# An antibody Fv against a Hymenobacteraceae acyltransferase

The site on this Hymenobacteraceae acyltransferase posed a mixed chemical problem. Acidic and small helical residues lay beside leucines, an isoleucine and exposed backbone, so a binder had to cover greasy surface without stranding polar groups away from water.

Target sequence: MKIIEPATTEQFEQYYRLRYQALREPWGQPEGSERLDDDASAIHAMLMNDAGEAVGVCRLHLNTLQEGQLRLMGIRKDQQGKQLGNKLIRYLEERARALGAERMTLEARDYAVNFYRRNGYEVVEKTYLLFGSIQHYRMAKQL

Starting Fv: VH: EVTLKESGPALVKPTQTLTLTCTFSGFSLSIPGYYVGWIRQPPGKALEWLANIYANDDNKYNPSLKNRLTISKDTSKNQVVLTMTNMDPVDTATYYCARGISHIIYVWGQGTMVTVSS VL: DIQMTQSPSSLSASVGDRVTITCLASEDIDNKLAWYQQKPGKAPKLLIYAASTLLSGVPSRFSGSGSGTDYTLTISSLQPEDFATYYCQQSNSTPWTFGGGTKVEIK

Predicted structure:
């Protein structure tokens, strides 16, 4: 498996489709809800299998010049439980270090908190409820 | 060590097309992370954001001006070009290019004054 | 579009005074708020970003606060070199928009 930063129209179509399918569609959200206004300024990573299919997505942006944030981690349903999200985290943490970040933060969905703990993140606070049902927790890690 | 410098005409006649070039050093637009934005300021007035150009060409334009604006880049020359059509005296302003990362614009060029008059 | 309403439009103060400038966004901007200082004939200079984070090298007398729609720049003890116009700017959604500016004059 290989991580790329999407660049072509086809690569971005795969990227956003997986984001939608993993993070929006199961909660009845409309098509287009997977796109954020600030996506153009973010760094996007896509995990590709040997057949050239997207199996994971995540994005990075900076909250400050020293703090990076991961958002919108999604793994294709048939590939979950295989530790594939670790690869996206490591890739984007290295990109954040290259940009000068000294720490990372994220908003974990309640069911993903232990996954991020295994990657060195600690819960900082309980934050918000997405779509009326998905509790989020802010987590952080020193780089 | 990051620098940006605007170049282009100081005087443009109404209806003409303005072309401005931003030449920069100390970073690259061939890899996602950084972007270059254009901001203008009419004399004695507030700043107005015009456009951002990104490595992946998901460029953003001020919608009040988007039919008049085109932004492009030549990453081998570290240049960004802004083109603005149908210039009018109200477009008289100092034009700045600036580098940003994420939600932050923090390195600015010195600006170039463009006057639009007959 | 998100409108940024900045107040006051101008003020005069003495060296050593505490100065407060406010910026109201027409909707929640999630702390994606920057403050710039601009002196005559110069490009804007970033002071504060992410609502409250001071850029390295900016004097500690500058501070930012607020959240949601209400944001404040404070100069705790005004210095002669702080004569300038100050702008807020949101980067939560395009078009990115600036406040109208606050001109600070030293008595």
């Amino acid at each position: 498996m290989k991580i790329i930063e999407p660049a072509t129209t086809e690569q971005f179509e795969q990227y956003y489709r997986l984001r939608y399918q993993a993070l929006r569609e199961p909660w009845g959200q409309p098509e287009g809800s997977e796109r954020l206004d600030d996506d153009a300024s973010a760094i996007h990573a896509m995990l590709m299998n040997d057949a050239g299919e997207a199996v994971g997505v995540c994005r990075l942006h900076l909250n400050t010049l020293q703090e990076g944030q991961l958002r919108l981690m999604g793994i294709r349903k048939d590939q979950q439980g295989k530790q594939l999200g670790n690869k996206l985290i490591r890739y984007l943490e290295e990109r954040a270090r290259a940009l000068g970040a000294e720490r990372m933060t994220l908003e974990a969905r309640d069911y993903a908190v232990n996954f991020y703990r295994r990657n060195g993140y600690e819960v900082v606070e309980k934050t918000y409820l997405l779509f009326g049902s998905i509790q989020h927790y802010r987590m952080a890690k020193q780089l | 060590e990051v620098t940006l410098k605007e170049s282009g005409p100081a005087l443009v006649k109404p209806t003409q097309t303005l072309t401005l070039t931003c030449t920069f050093s100390g970073f690259s637009l061939s890899i996602p992370g950084y972007y270059v934005g254009w901001i203008r300021q009419p004399p004695g007035k507030a700043l107005e954001w015009l456009a951002n150009i990104y490595a992946n060409d998901d460029n953003k334009y001020n919608p009040s001006l988007k039919n008049r604006l085109t932004i492009s880049k030549d990453t081998s020359k570290n240049q960004v070009v802004l083109t603005m059509t149908n210039m009018d005296p109200v477009d008289t302003a100092t034009y700045y290019c600036a580098r940003g990362i994420s939600h932050i614009i923090y390195v600015w060029g010195q600006g170039t004054m463009v006057t639009v008059s007959s | 579009d998100i409108q940024m309403t900045q107040s006051p439009s101008s003020l005069s103060a003495s060296v050593g005074d505490r100065v407060t400038i406010t910026c109201l966004a027409s909707e929640d901007i999630d702390n994606k708020l920057a403050w710039y200082q601009q002196k005559p004939g110069k490009a804007p200079k970033l002071l504060i970003y992410a609502a409250s984070t001071l850029l390295s090298g900016v004097p500690s007398r500058f501070s930012g606060s607020g959240s949601g729609t209400d944001y404040t720049l404070t100069i705790s003890s005004l210095q002669p070199e702080d004569f300038a116009t100050y702008y807020c700017q949101q980067s939560n959604s395009t078009p990115w928009t600036f406040g109208g500016g606050t001109k600070v004059e030293i008595k």

Nothing was measured in the lab: every structure and outcome here was computed. Numbering ran sequentially along each chain, without an antibody scheme. A script chose each substitution and applied it to the parent, meaning the best design so far.

## The light-chain loops and CDR-H3

Light S93G removed a CDR-L3 side chain that grazed target Asp37. The prediction was for weaker binding than the parent's. The variant could not be placed reliably on the target, but glycine may have loosened the loop that presented light Thr94 to that aspartate.

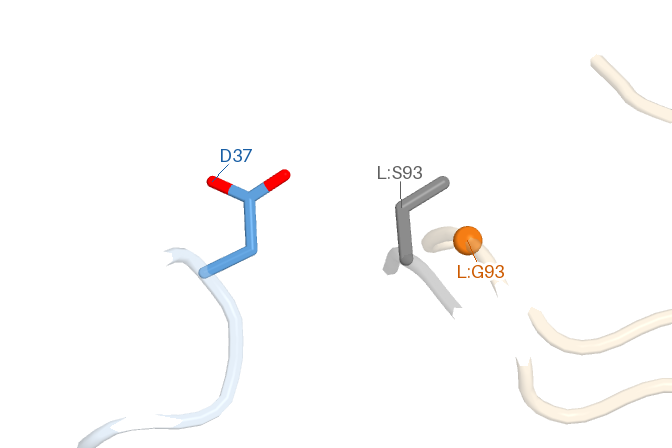
Light S93G near target Asp37, with the old side chain gray, the new one orange and the target blue. The close-ups each come from a single predicted structure, whose polar contacts are dashed; the text counts only contacts that most of the models share.

Heavy I101W enlarged a CDR-H3 residue that rested against target Leu62 and Leu99. Relative to the parent, it made the Fv a far poorer predicted binder. No trustworthy model of the complex emerged. Both side chains are hydrophobic, so the indole's bulk was the likelier problem.

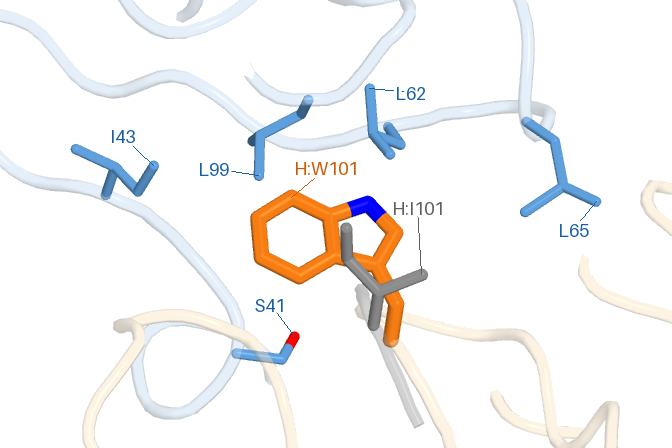
Heavy I101W with target Ser41, Ile43, Leu62, Leu65 and Leu99.

Heavy S102V replaced the neighbouring serine, which lay against target Leu62 and hydrogen-bonded to its backbone. It was expected to leave the Fv binding much less tightly. The new contacts were uncertain, but valine has no hydroxyl and could have left that backbone group covered without a partner.

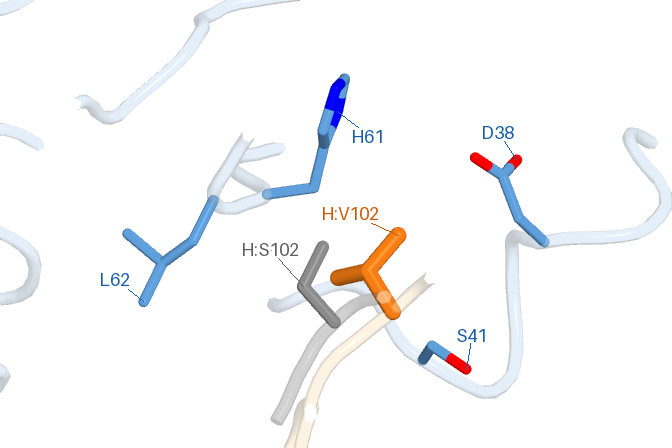
Heavy S102V with target Asp38, Ser41, His61 and Leu62.

Light L55Q put an amide in place of a CDR-L2 leucine that brushed target Leu65. Predicted binding weakened, and the starting design remained the parent. The variant had no dependable bound arrangement. Leucine may have helped maintain a nonpolar surround for target Leu65 despite little direct contact.

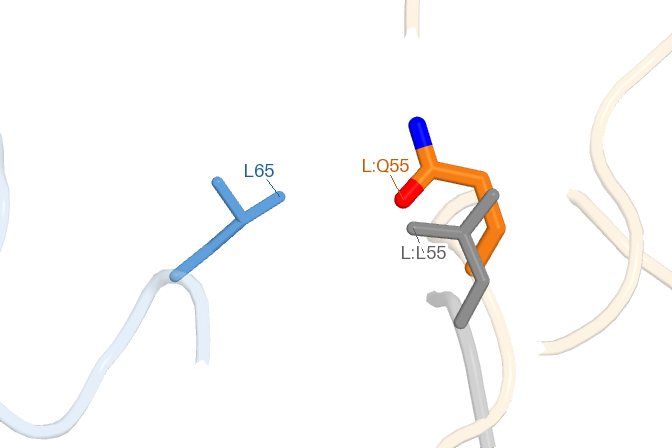
Light L55Q near target Leu65.

## CDR-H1 beside target Ile43

Heavy G33A added a methyl group where glycine had only skimmed target Ser41 and Ile43. Compared with the parent, it made the Fv a better predicted binder, and it was carried forward. Alanine nestled against target Ile43 and Leu99, suggesting that it filled a small hydrophobic gap. It may also have steadied the loop.

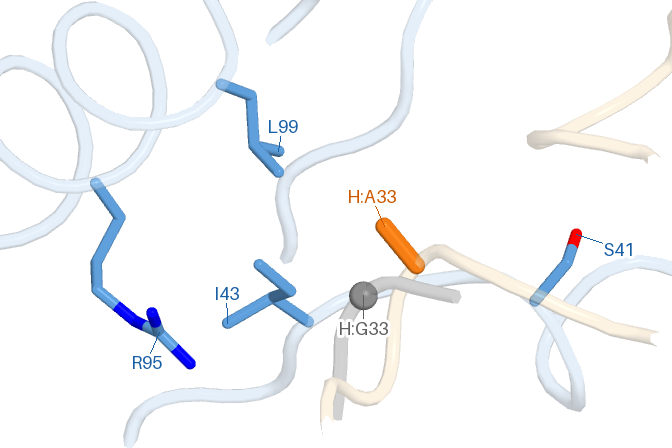
Heavy G33A with target Ser41, Ile43, Arg95 and Leu99.

## Around target Asp37, Ala40 and Ser41

Light S93K introduced a positive charge where serine had marginal contact with target Asp37. In the prediction, it left the Fv binding about as tightly, and it was not kept. Lysine also just grazed the aspartate, with no salt bridge, perhaps because its flexible tip stayed in water.

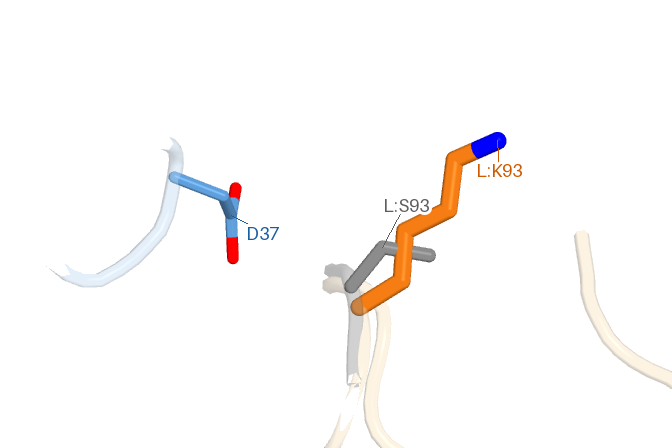
Light S93K near target Asp37.

Heavy K60S shortened a CDR-H2 lysine that lightly touched target Asp37 and Ala40. Computed binding fell far below the parent's. The variant gave no reliable complex, and such faint contacts did not explain so large a drop. Lost attraction to the acidic patch was one plausible cause.

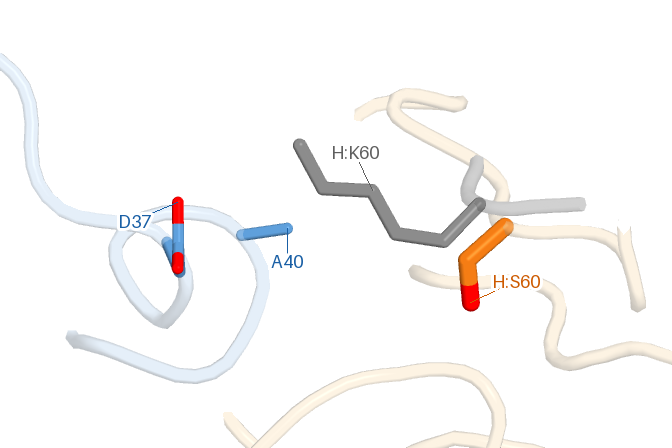
Heavy K60S with target Asp37 and Ala40.

Heavy Y54W enlarged the CDR-H2 ring that lay over target Ala40 and Ser41. Against the parent, the variant was modelled as a much poorer binder. Its placement was unresolved. Small residues let a ring approach a helix closely, so the fit may have depended on tyrosine's particular shape.

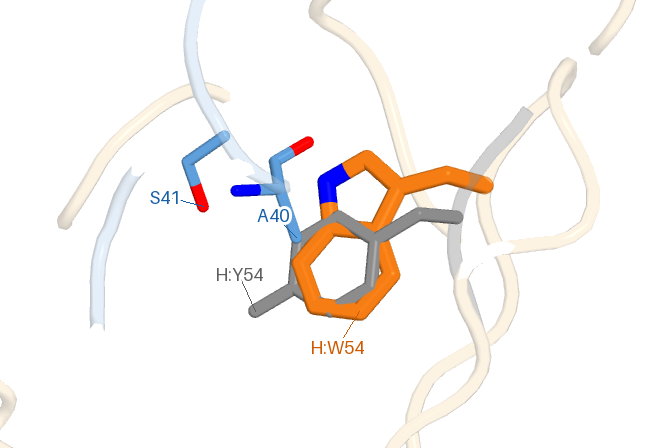
Heavy Y54W with target Ala40 and Ser41.

Light T94R replaced a CDR-L3 threonine that pressed against target Asp37 and hydrogen-bonded to it through both backbone and side chain. The Fv was expected to bind about as tightly as before, and the parent stayed. Arginine only brushed the aspartate. Heavy Ile101 gained contact with target Leu65, while heavy Tyr35 lost its packing against target Ser41, as did heavy Ser102 against target Leu62. Charge attraction may have offset these losses, though the contacts left the tie unexplained.

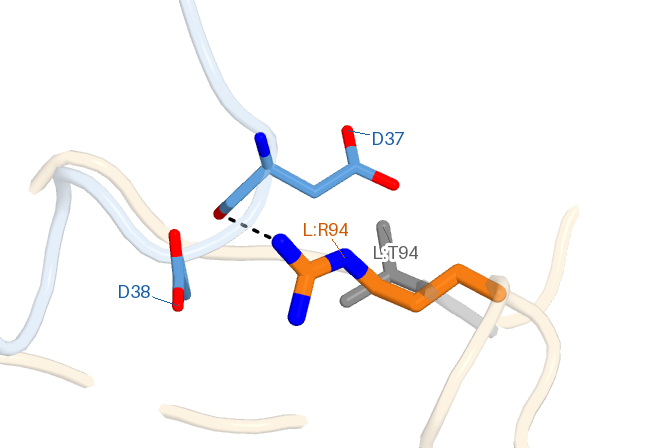
Light T94R with target Asp37 and Asp38.

## CDR-H1 beside target Leu99

Heavy Y34M exchanged a ring for a flexible thioether at a position that, in this parent, only just reached target Leu99. The prediction was for weakened binding. Methionine found no lasting target contact, heavy Ala33 lost its packing against target Leu99, and heavy Tyr35 came away from target Ser41. The ring had probably braced its loop neighbours.

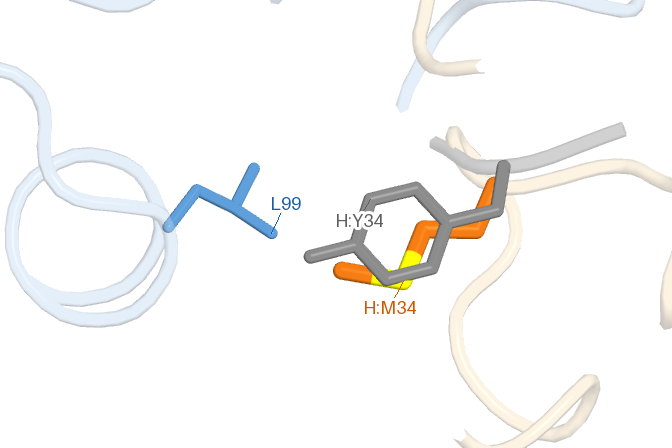
Heavy Y34M near target Leu99.

## The bases of CDR-L3 and CDR-H3

Light W96F trimmed a CDR-L3 aromatic that had no persistent contact with the target. Relative to the parent, it made the Fv a better predicted binder, and it joined heavy G33A. Phenylalanine made no lasting contact either, so the contacts offered no explanation. This position commonly lies between the heavy and light domains, where a smaller ring might have let the loops settle differently.

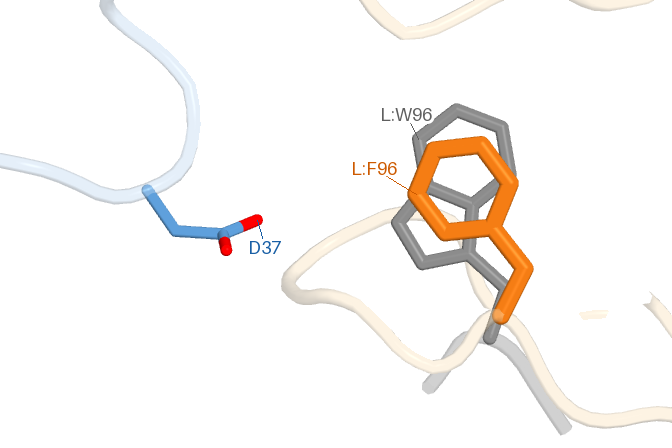
Light W96F shown with target Asp37.

Heavy Y106L changed a CDR-H3 residue that leaned on target Leu65. As modelled, it left the Fv binding more tightly, and this variant became the parent. Leucine kept the same partner. Its smaller, wholly nonpolar side chain may have fitted the target leucine more comfortably.

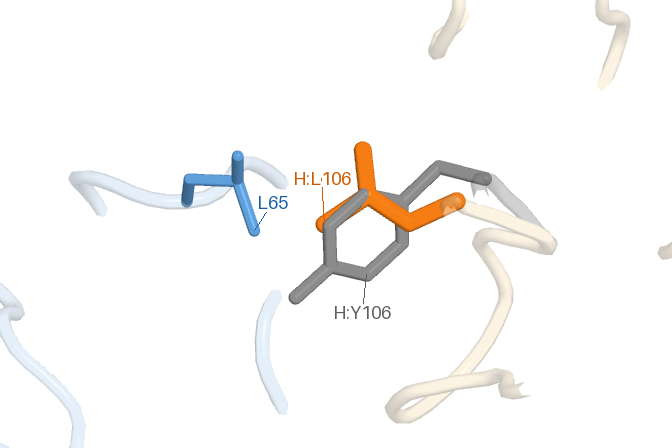
Heavy Y106L near target Leu65.

## The loops facing target Ser41 and Asp37

Heavy Y35L replaced a CDR-H1 tyrosine that sat against target Ser41. Predicted binding was greatly weakened relative to the parent. Leucine held no stable target contact, and the losses spread. Heavy His103 lost its hydrogen bond to target Asp38, light Thr94 lost its side-chain bond to target Asp37, and heavy Ile104 slipped off target Leu65. The tyrosine had apparently helped position several loops.

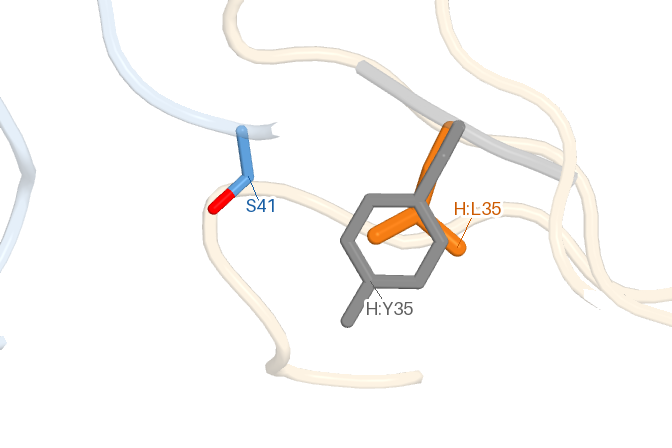
Heavy Y35L near target Ser41.

Heavy Y54V put a short, branched side chain in place of the ring covering target Ala40 and Ser41. Compared with the parent, it made the Fv a far poorer predicted binder. Valine reached only the alanine. Together with the tryptophan variant, this suggested that the position needed tyrosine's dimensions, and possibly its hydroxyl.

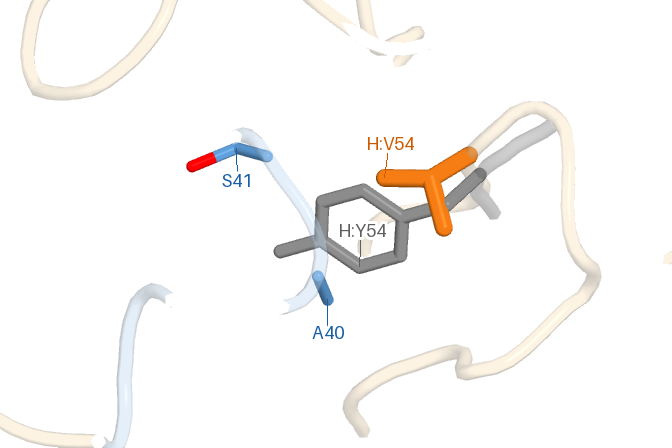
Heavy Y54V with target Ala40 and Ser41.

Light S93H placed an imidazole where serine had skimmed target Asp37. It was expected to leave the Fv binding much less tightly. Histidine formed a hydrogen bond to the aspartate, but light Thr94 lost its backbone and side-chain bonds to it. The new bond seemed to have displaced a better arrangement. Since light T94R had shed those bonds at no clear cost in an earlier parent, an awkward fit of the ring may also have mattered.

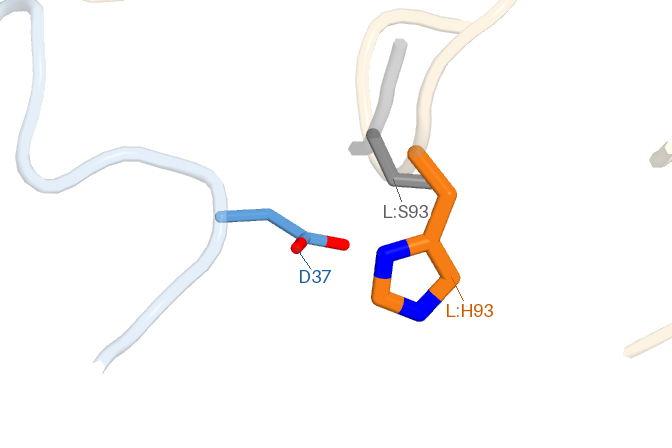
Light S93H near target Asp37.

## CDR-L2 beside target Asn63 and Thr64

Light A50L enlarged a residue that lightly touched target Asn63 and Thr64. Computed binding was far weaker than the parent's. Leucine still only grazed that pair. Meanwhile, packing was lost between heavy Ile104 and target Thr64 and between heavy Tyr35 and target Ser41, along with the backbone hydrogen bond from light Thr94 to target Asp37. The added bulk may have tilted the whole Fv.

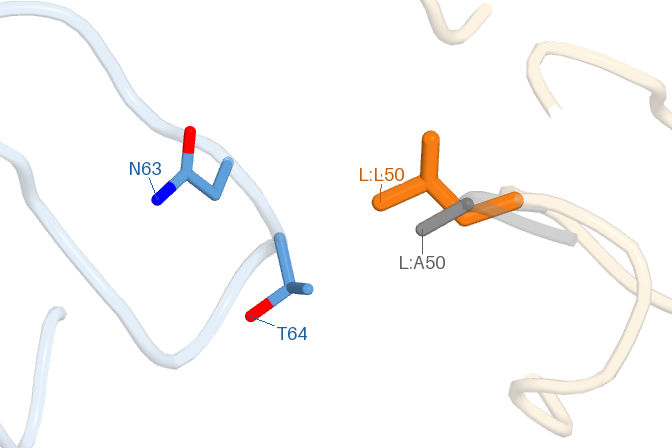
Light A50L with target Asn63 and Thr64.

## The whole interface

The best design combined heavy G33A+Y106L with light W96F. It was predicted to bind far better than the starting Fv, and its interface was modelled with confidence.

Final Fv: VH: EVTLKESGPALVKPTQTLTLTCTFSGFSLSIPAYYVGWIRQPPGKALEWLANIYANDDNKYNPSLKNRLTISKDTSKNQVVLTMTNMDPVDTATYYCARGISHIILVWGQGTMVTVSS VL: DIQMTQSPSSLSASVGDRVTITCLASEDIDNKLAWYQQKPGKAPKLLIYAASTLLSGVPSRFSGSGSGTDYTLTISSLQPEDFATYYCQQSNSTPFTFGGGTKVEIK

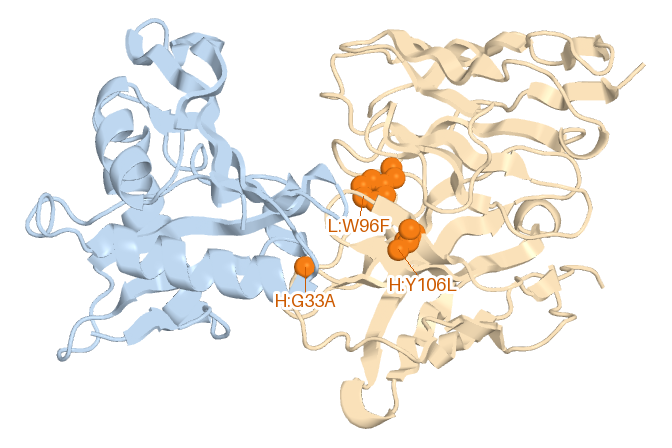
The final complex, with the target pale blue, the Fv pale orange, and the side chains of heavy G33A+Y106L and light W96F as orange spheres.

On the hydrophobic surface, the predictions favored compact aliphatic side chains: heavy Ala33 against target Ile43, heavy Ile101 against target Leu62, and heavy Leu106 against target Leu65. They preferred tyrosine at heavy positions 35 and 54, over target Ser41, and at heavy position 34, beside target Leu99. Away from direct contact, phenylalanine suited light position 96 better than tryptophan.

Among polar contacts, they favored the small hydroxyl of heavy Ser102 at the target Leu62 backbone, and the positive charge of heavy Lys60, which formed a salt bridge with target Asp37 in the final model. Light Thr94 also bonded to that aspartate, although arginine was tolerated there. Heavy His103 bonded to target Asp38, while heavy Ile104 and light Tyr49 covered target Thr64 and Leu65, but these binder positions were never varied.

The predictions argued against bulk at heavy position 101 and light position 50, glycine or histidine at light position 93, and glutamine in place of light Leu55. Overall, they favored modest adjustments to nonpolar packing that left the polar contacts and the CDR-H1 and CDR-H2 tyrosines in place.